# Mutating a minibinder against a Bacillaceae DNA-packaging protein

Target, a DNA-packaging protein from Bacillaceae: MLDLDRIKGHLRIPHNLEDTEIQDYLDFAKQDVIEAVFDSQDPNLDMPKLEEDKLYQRAVIMLTTYYYENRMAISEVSQHESPFSVTHAIQTLRAHRDRYLCD

Starting minibinder: SPEVERLIRASGGDPRLAMLLRVLNRAGDPELPRAVDEVLAYADRGASPKEVRAEAMAKVIEILLERNS

All structures and binding outcomes here are computed by a model, not measured.

## Trial 1: P15→L + R16→W + M57→H

This variant is a much poorer predicted binder than the starting design, which remains the running best. Originally, P15 rests against target V77 and S78, R16 lies on F28 and Y67 while forming a salt bridge to D32, and M57 covers D32 and A36. The variant cannot be placed reliably. Tryptophan cannot supply that salt bridge, but any of the three mutations could be responsible.

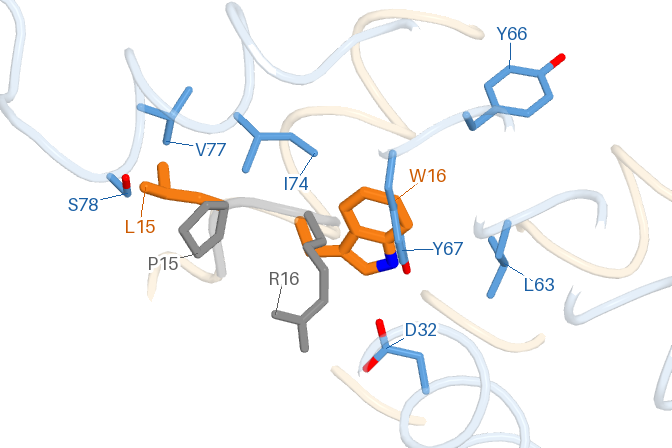
R16→W and P15→L overlaid on the earlier pose near target D32, Y67, V77 and S78, with old side chains gray, new ones orange and target residues blue. Here and below, any dashes link polar atoms that lie close in one sampled model; the discussion ignores those that don't recur across predictions.

## Trial 2: R67→L

R67→L is superior by the score and is carried into the running best. Neither side chain at this helix 4 position makes steady contact with the target, and binder A58 loosens its contact with target A36. The contacts do not explain the gain.

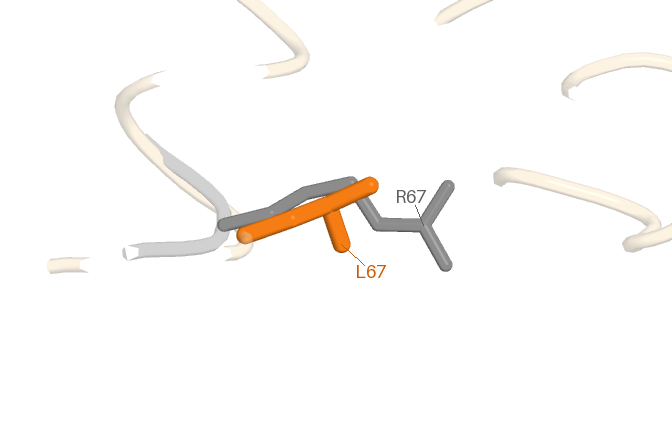
R67→L, with no target residue close enough to draw.

## Trial 3: I8→V + R53→N + L64→R

By the score, this combination is far inferior to the running best. I8 has no steady target contact, but R53 pairs with target E35 and L64 leans on Y66. The variant's pose is uncertain. Removing a salt bridge and putting charge at a hydrophobic contact are both plausible costs.

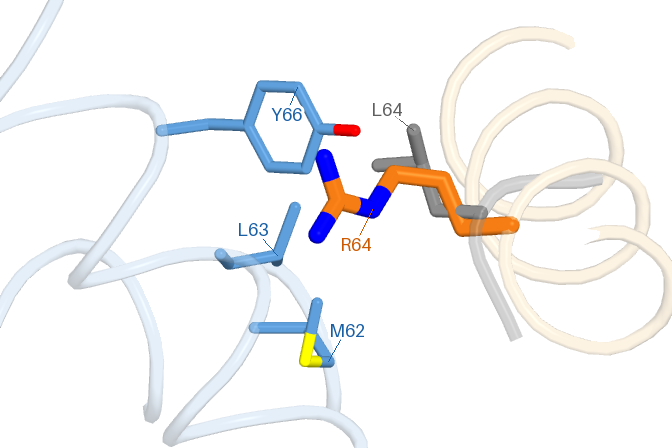
L64→R overlaid on the earlier pose beside target M62, L63 and Y66.

## Trial 4: M19→L + M57→G + N68→K

The result is a much poorer predicted binder, with no dependable pose. In the running best, M19 nestles among target Y66, Y67, N70 and I74, M57 covers D32 and A36, and N68 touches M62. Glycine removes a whole side chain and tends to destabilize helices, though its effect is not isolated here.

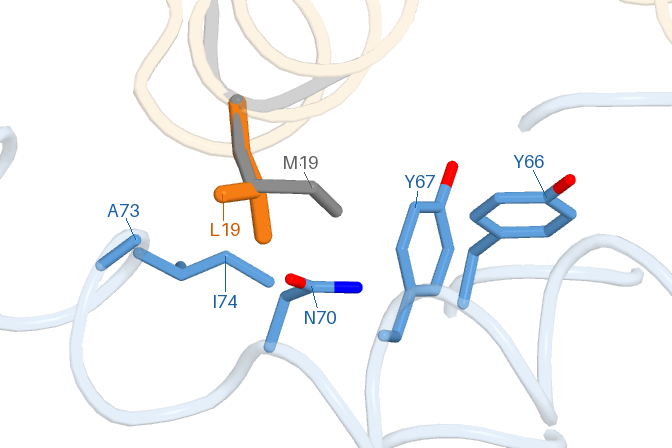
M19→L overlaid on the earlier pose among target Y66, Y67, N70 and I74.

## Trial 5: R22→L + R53→E + A54→W

These mutations leave the design far inferior by the score. R22 and R53 form salt bridges with target E81 and E35, respectively, while A54 grazes E35 and A36. The new pose is unreliable, perhaps because both positive partners are gone and an acid and a bulky ring now sit near E35.

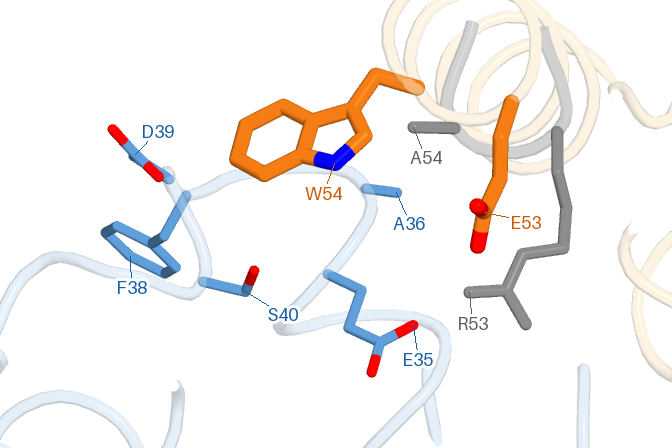
A54→W and R53→E near target E35, A36, F38 and D39.

## Trial 6: A54→E + A58→G + L64→I

Here the design becomes a much poorer predicted binder. Both alanines skim target A36, A54 also lies near E35, and L64 contacts Y66. The model cannot settle on a pose for the variant. Charge repulsion, a looser helix 4 and altered packing against the tyrosine are all possible causes.

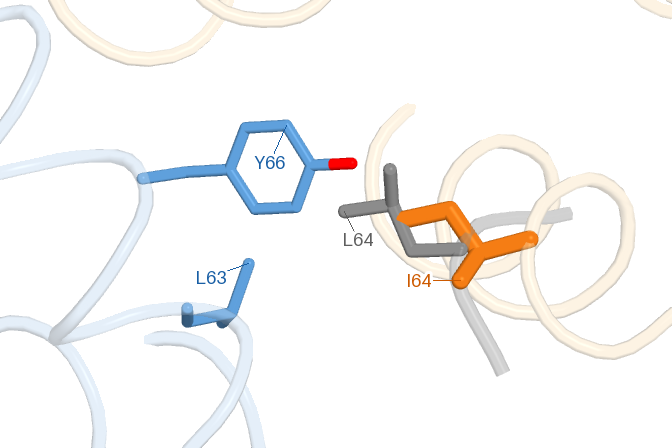
L64→I overlaid on the earlier pose next to target L63 and Y66.

## Trial 7: R16→E

On its own, R16→E is far inferior by the score. In helix 2, arginine lays its long side chain against target F28 and Y67 and offers a positive charge to D32. Glutamate is shorter and would repel D32, which probably explains why the variant has no trustworthy pose.

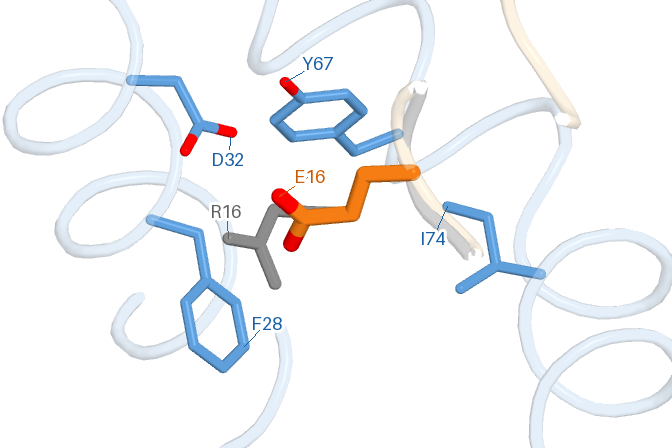
R16→E overlaid on the earlier pose near target F28, D32 and Y67.

## Trial 8: L20→Y

Tyrosine at position 20 makes a much poorer predicted binder. The helix 2 leucine fits against target L63, Y66 and Y67, whereas the variant cannot be docked with confidence. This hydrophobic site seems selective about shape, and a rigid ring with a polar tip may not fit it.

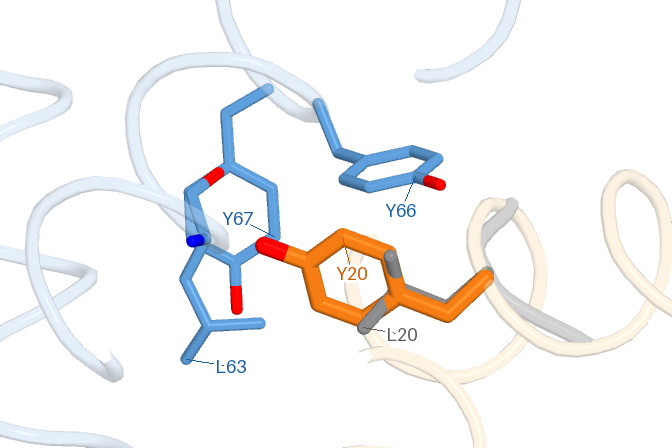
L20→Y overlaid on the earlier pose beside target L63, Y66 and Y67.

## Trial 9: M19→K

The score ranks M19→K as far inferior, and its placement is uncertain. Methionine sits among target Y66, Y67, N70 and I74, none of them charged. Lysine is similarly long and flexible, but burying its charge among these residues is likely to be costly.

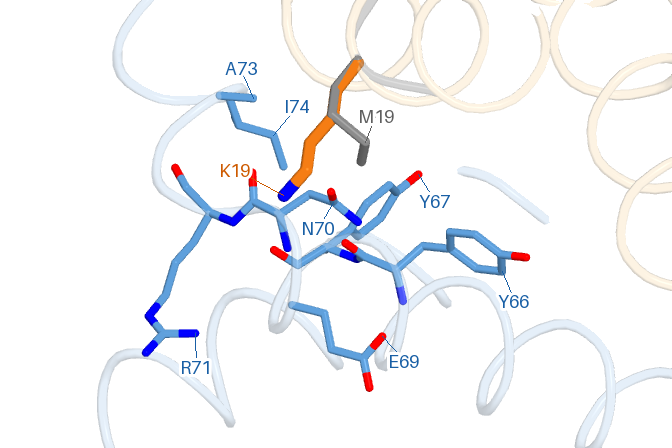
M19→K overlaid on the earlier pose near target Y66, Y67, N70 and I74.

## Trial 10: S11→A + V23→K + E62→A

This variant is a better predicted binder, and all three mutations join R67→L in the running best. V23 only brushes target Y66 and N70, while K23 lies against both and hydrogen-bonds to N70. Lysine can suit such a site because its hydrocarbon stem covers a ring while its amine reaches a polar partner.

Binder positions 11 and 62 make no steady target contact before or after, although alanine may favor their helices. The pose also shifts: binder A58 regains its contact with target A36, and binder N68 hydrogen-bonds to target Y66. K23 is a plausible contributor, but the gain belongs to the set.

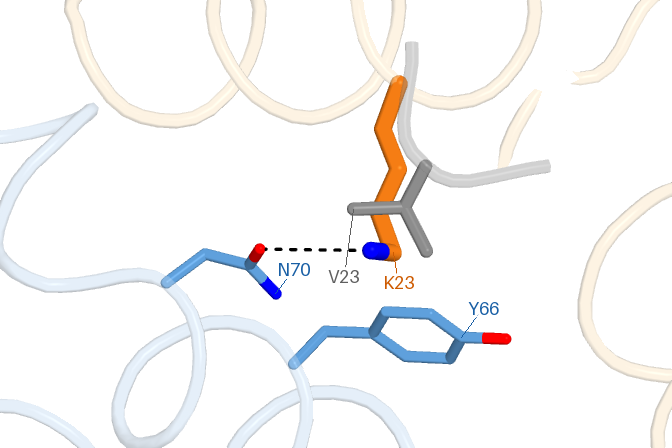
V23→K beside target Y66 and N70.

## Trial 11: R9→M + R22→H + M57→R

Against the running best, this set is far inferior by the score. R9 has no steady target contact, R22 pairs with target E81, and M57 rests on D32 and A36. No reliable pose emerges. Histidine, short and mostly neutral, is a weak substitute in a salt bridge, and arginine may fit poorly over A36 despite the nearby acid.

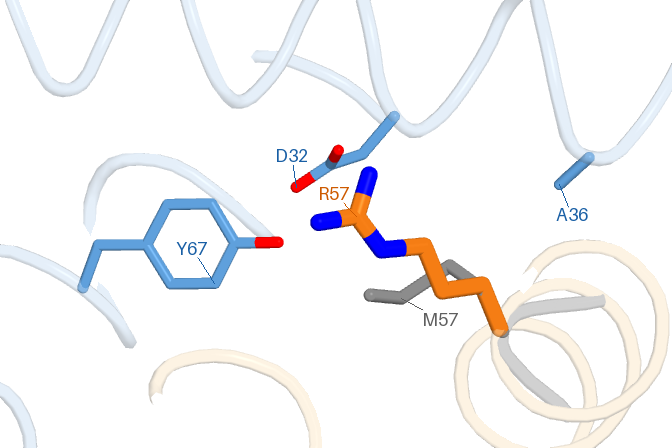
M57→R overlaid on the earlier pose near target D32, A36 and Y67.

## Trial 12: L20→M

L20→M yields a much poorer predicted binder. In the current pose, leucine contacts target Y66 and Y67; methionine keeps both and reaches L63 too. Meanwhile, binder M19 trades target Y67 for Y66, and binder N68 loses its hydrogen bond to Y66. Binder E5 no longer sits close to the like-charged target E81.

The contacts are mixed and do not fully explain so large a drop. Leucine's shape may hold its neighbors in a better arrangement, even though methionine itself touches more.

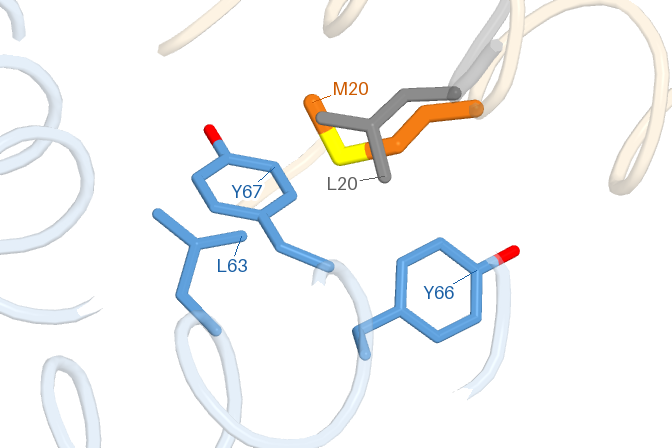
L20→M against target L63, Y66 and Y67.

## Trial 13: R16→S + R22→H + S69→R

By the score, the variant is far inferior, and its pose is doubtful. R16 now contacts target I74 as well as F28, Y67 and D32; R22 pairs with E81; and the terminal S69 grazes R58. The mutations remove both helix 2 salt-bridging arginines and add a positive charge near target R58, any of which could hurt.

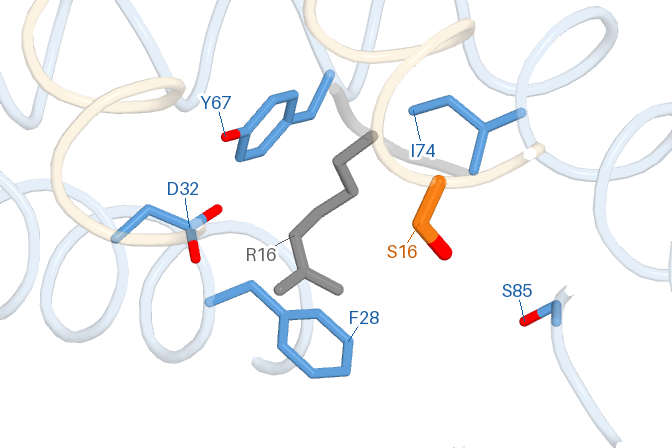
R16→S overlaid on the earlier pose near target F28, D32, Y67 and I74.

## Trial 14: K23→I + L64→R + L65→A

Together these give a much poorer predicted binder that cannot be positioned reliably. K23 engages target Y66 and N70, L64 lies against M62 and Y66, and L65 against A59 and M62. Isoleucine cannot make lysine's hydrogen bond, arginine brings charge to a nonpolar patch, and alanine covers less of it. Their separate costs are unknown.

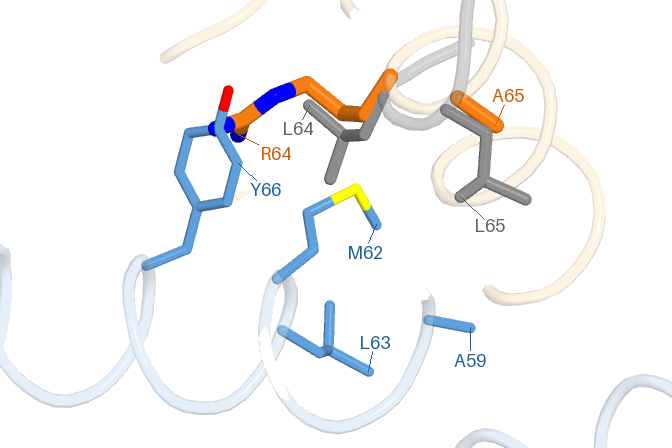
L64→R and L65→A overlaid on the earlier pose beside target A59, M62, L63 and Y66.

## Trial 15: L64→V

Even this conservative mutation is far inferior by the score. Leucine extends from helix 4 to target M62 and Y66; with valine, the pose becomes uncertain. Valine is shorter and branches next to the backbone, so it may both miss the patch and suit the helix less well. Hydrophobicity alone appears insufficient.

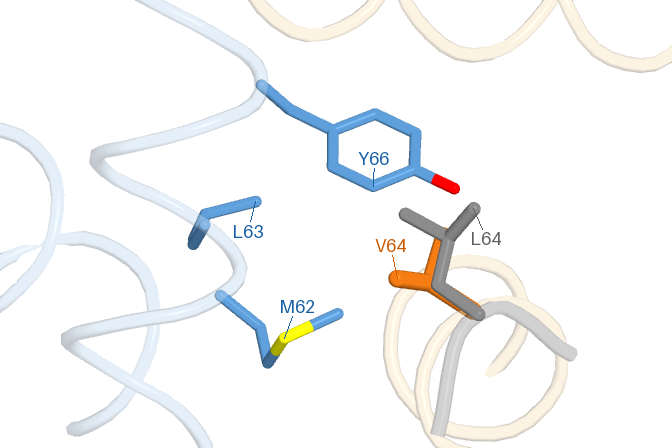
L64→V near target M62, L63 and Y66.

## Trial 16: G13→E + K50→E + L64→I

A much poorer predicted binder results, without a dependable pose. G13 sits in a loop just touching target V77, K50 has no steady contact, and L64 meets M62 and Y66. Isoleucine shares valine's early branching and may share its problem, but replacing a loop glycine or adding two acids could also contribute.

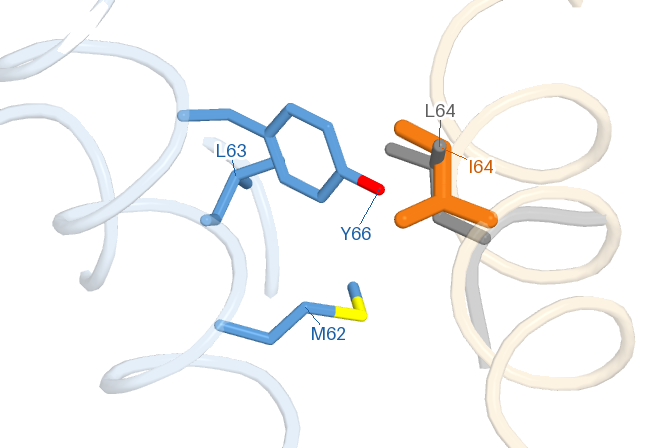
L64→I overlaid on the earlier pose beside target M62, L63 and Y66.

## Trial 17: L20→W

L20→W proves far inferior by the score. Leucine sits against target Y66 and Y67, and the much bulkier tryptophan leaves the binder's placement unresolved. With the tyrosine and methionine results, this suggests that the site needs leucine's compact, branched shape.

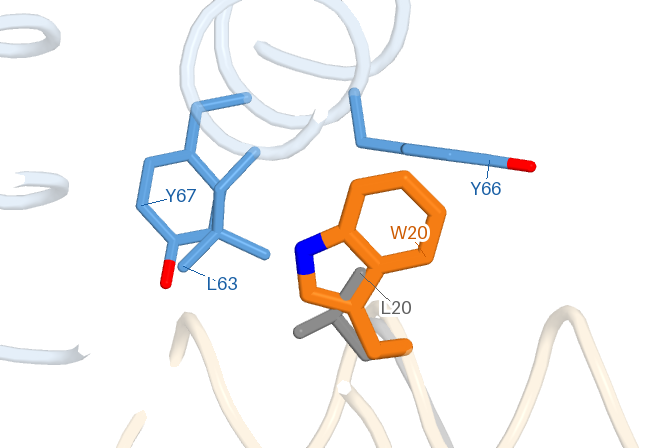
L20→W overlaid on the earlier pose beside target L63, Y66 and Y67.

## Trial 18: R22→E + A54→P + L65→M

This combination is a much poorer predicted binder. R22 pairs with target E81, A54 skims E35 and A36, and L65 contacts A59 and M62. The variant has no reliable placement. Glutamate would repel E81 and proline could kink helix 4, so little can be concluded about the milder L65→M.

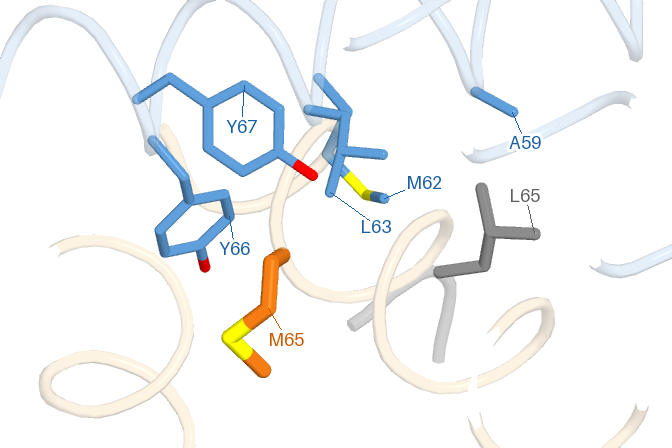
L65→M overlaid on the earlier pose near target A59, M62 and Y66.

## Trial 19: A18→F + K50→R + A54→L

The score places this variant as far inferior to the running best. A18 rests against target V77, A54 lightly touches E35 and A36, and K50 makes no steady contact. The new pose is uncertain. Enlarging two alanines that already meet the target may cause crowding, though neither is tested alone.

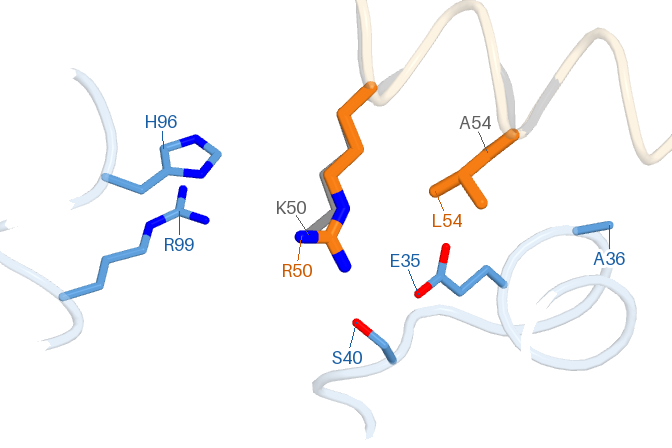
K50→R and A54→L overlaid on the earlier pose near target E35, A36 and S40.

## The resulting design

The overall best comes from trial 10 and carries S11→A + V23→K + E62→A + R67→L. It is a much better predicted binder than the starting design, and its interface is modelled with confidence.

Final sequence: SPEVERLIRAAGGDPRLAMLLRKLNRAGDPELPRAVDEVLAYADRGASPKEVRAEAMAKVIAILLELNS

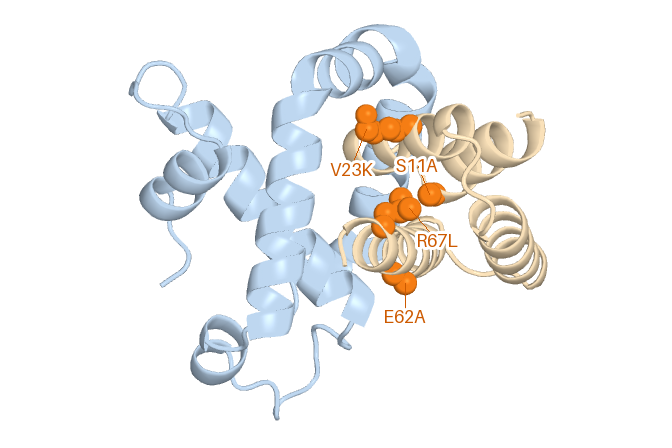
The whole final complex, with the target pale blue, the binder pale orange and side chains that differ from the start as orange spheres.

## What the predictions favor for this target

The predictions favor a hydrophobic center supplied by binder helices 2 and 4. Single mutations give the clearest evidence: methionine is preferred to lysine at 19, among target Y67, N70 and I74; leucine at 20, against Y66 and Y67; and leucine at 64, against M62 and Y66. Binder M57, I61 and L65 extend the contact over target A36, V33, L63, A59 and M62, though their individual importance is untested.

Around this center, the predictions favor positive side chains facing the target's acids. R16 with target D32 has the most direct support, while R22 with E81 and R53 with D32 and E35 are only varied in combinations. The best design also has hydrogen bonds from K23 to target N70 and from N68 to target Y66, and small residues at binder positions 18, 54 and 58.

The changes to avoid, on these predictions, are an acid at 16, a lysine at 19, aromatic rings or methionine at 20, and valine at 64. Enlarging the contacting alanines and placing glycine or proline in helix 4 are also suspect, on less direct evidence.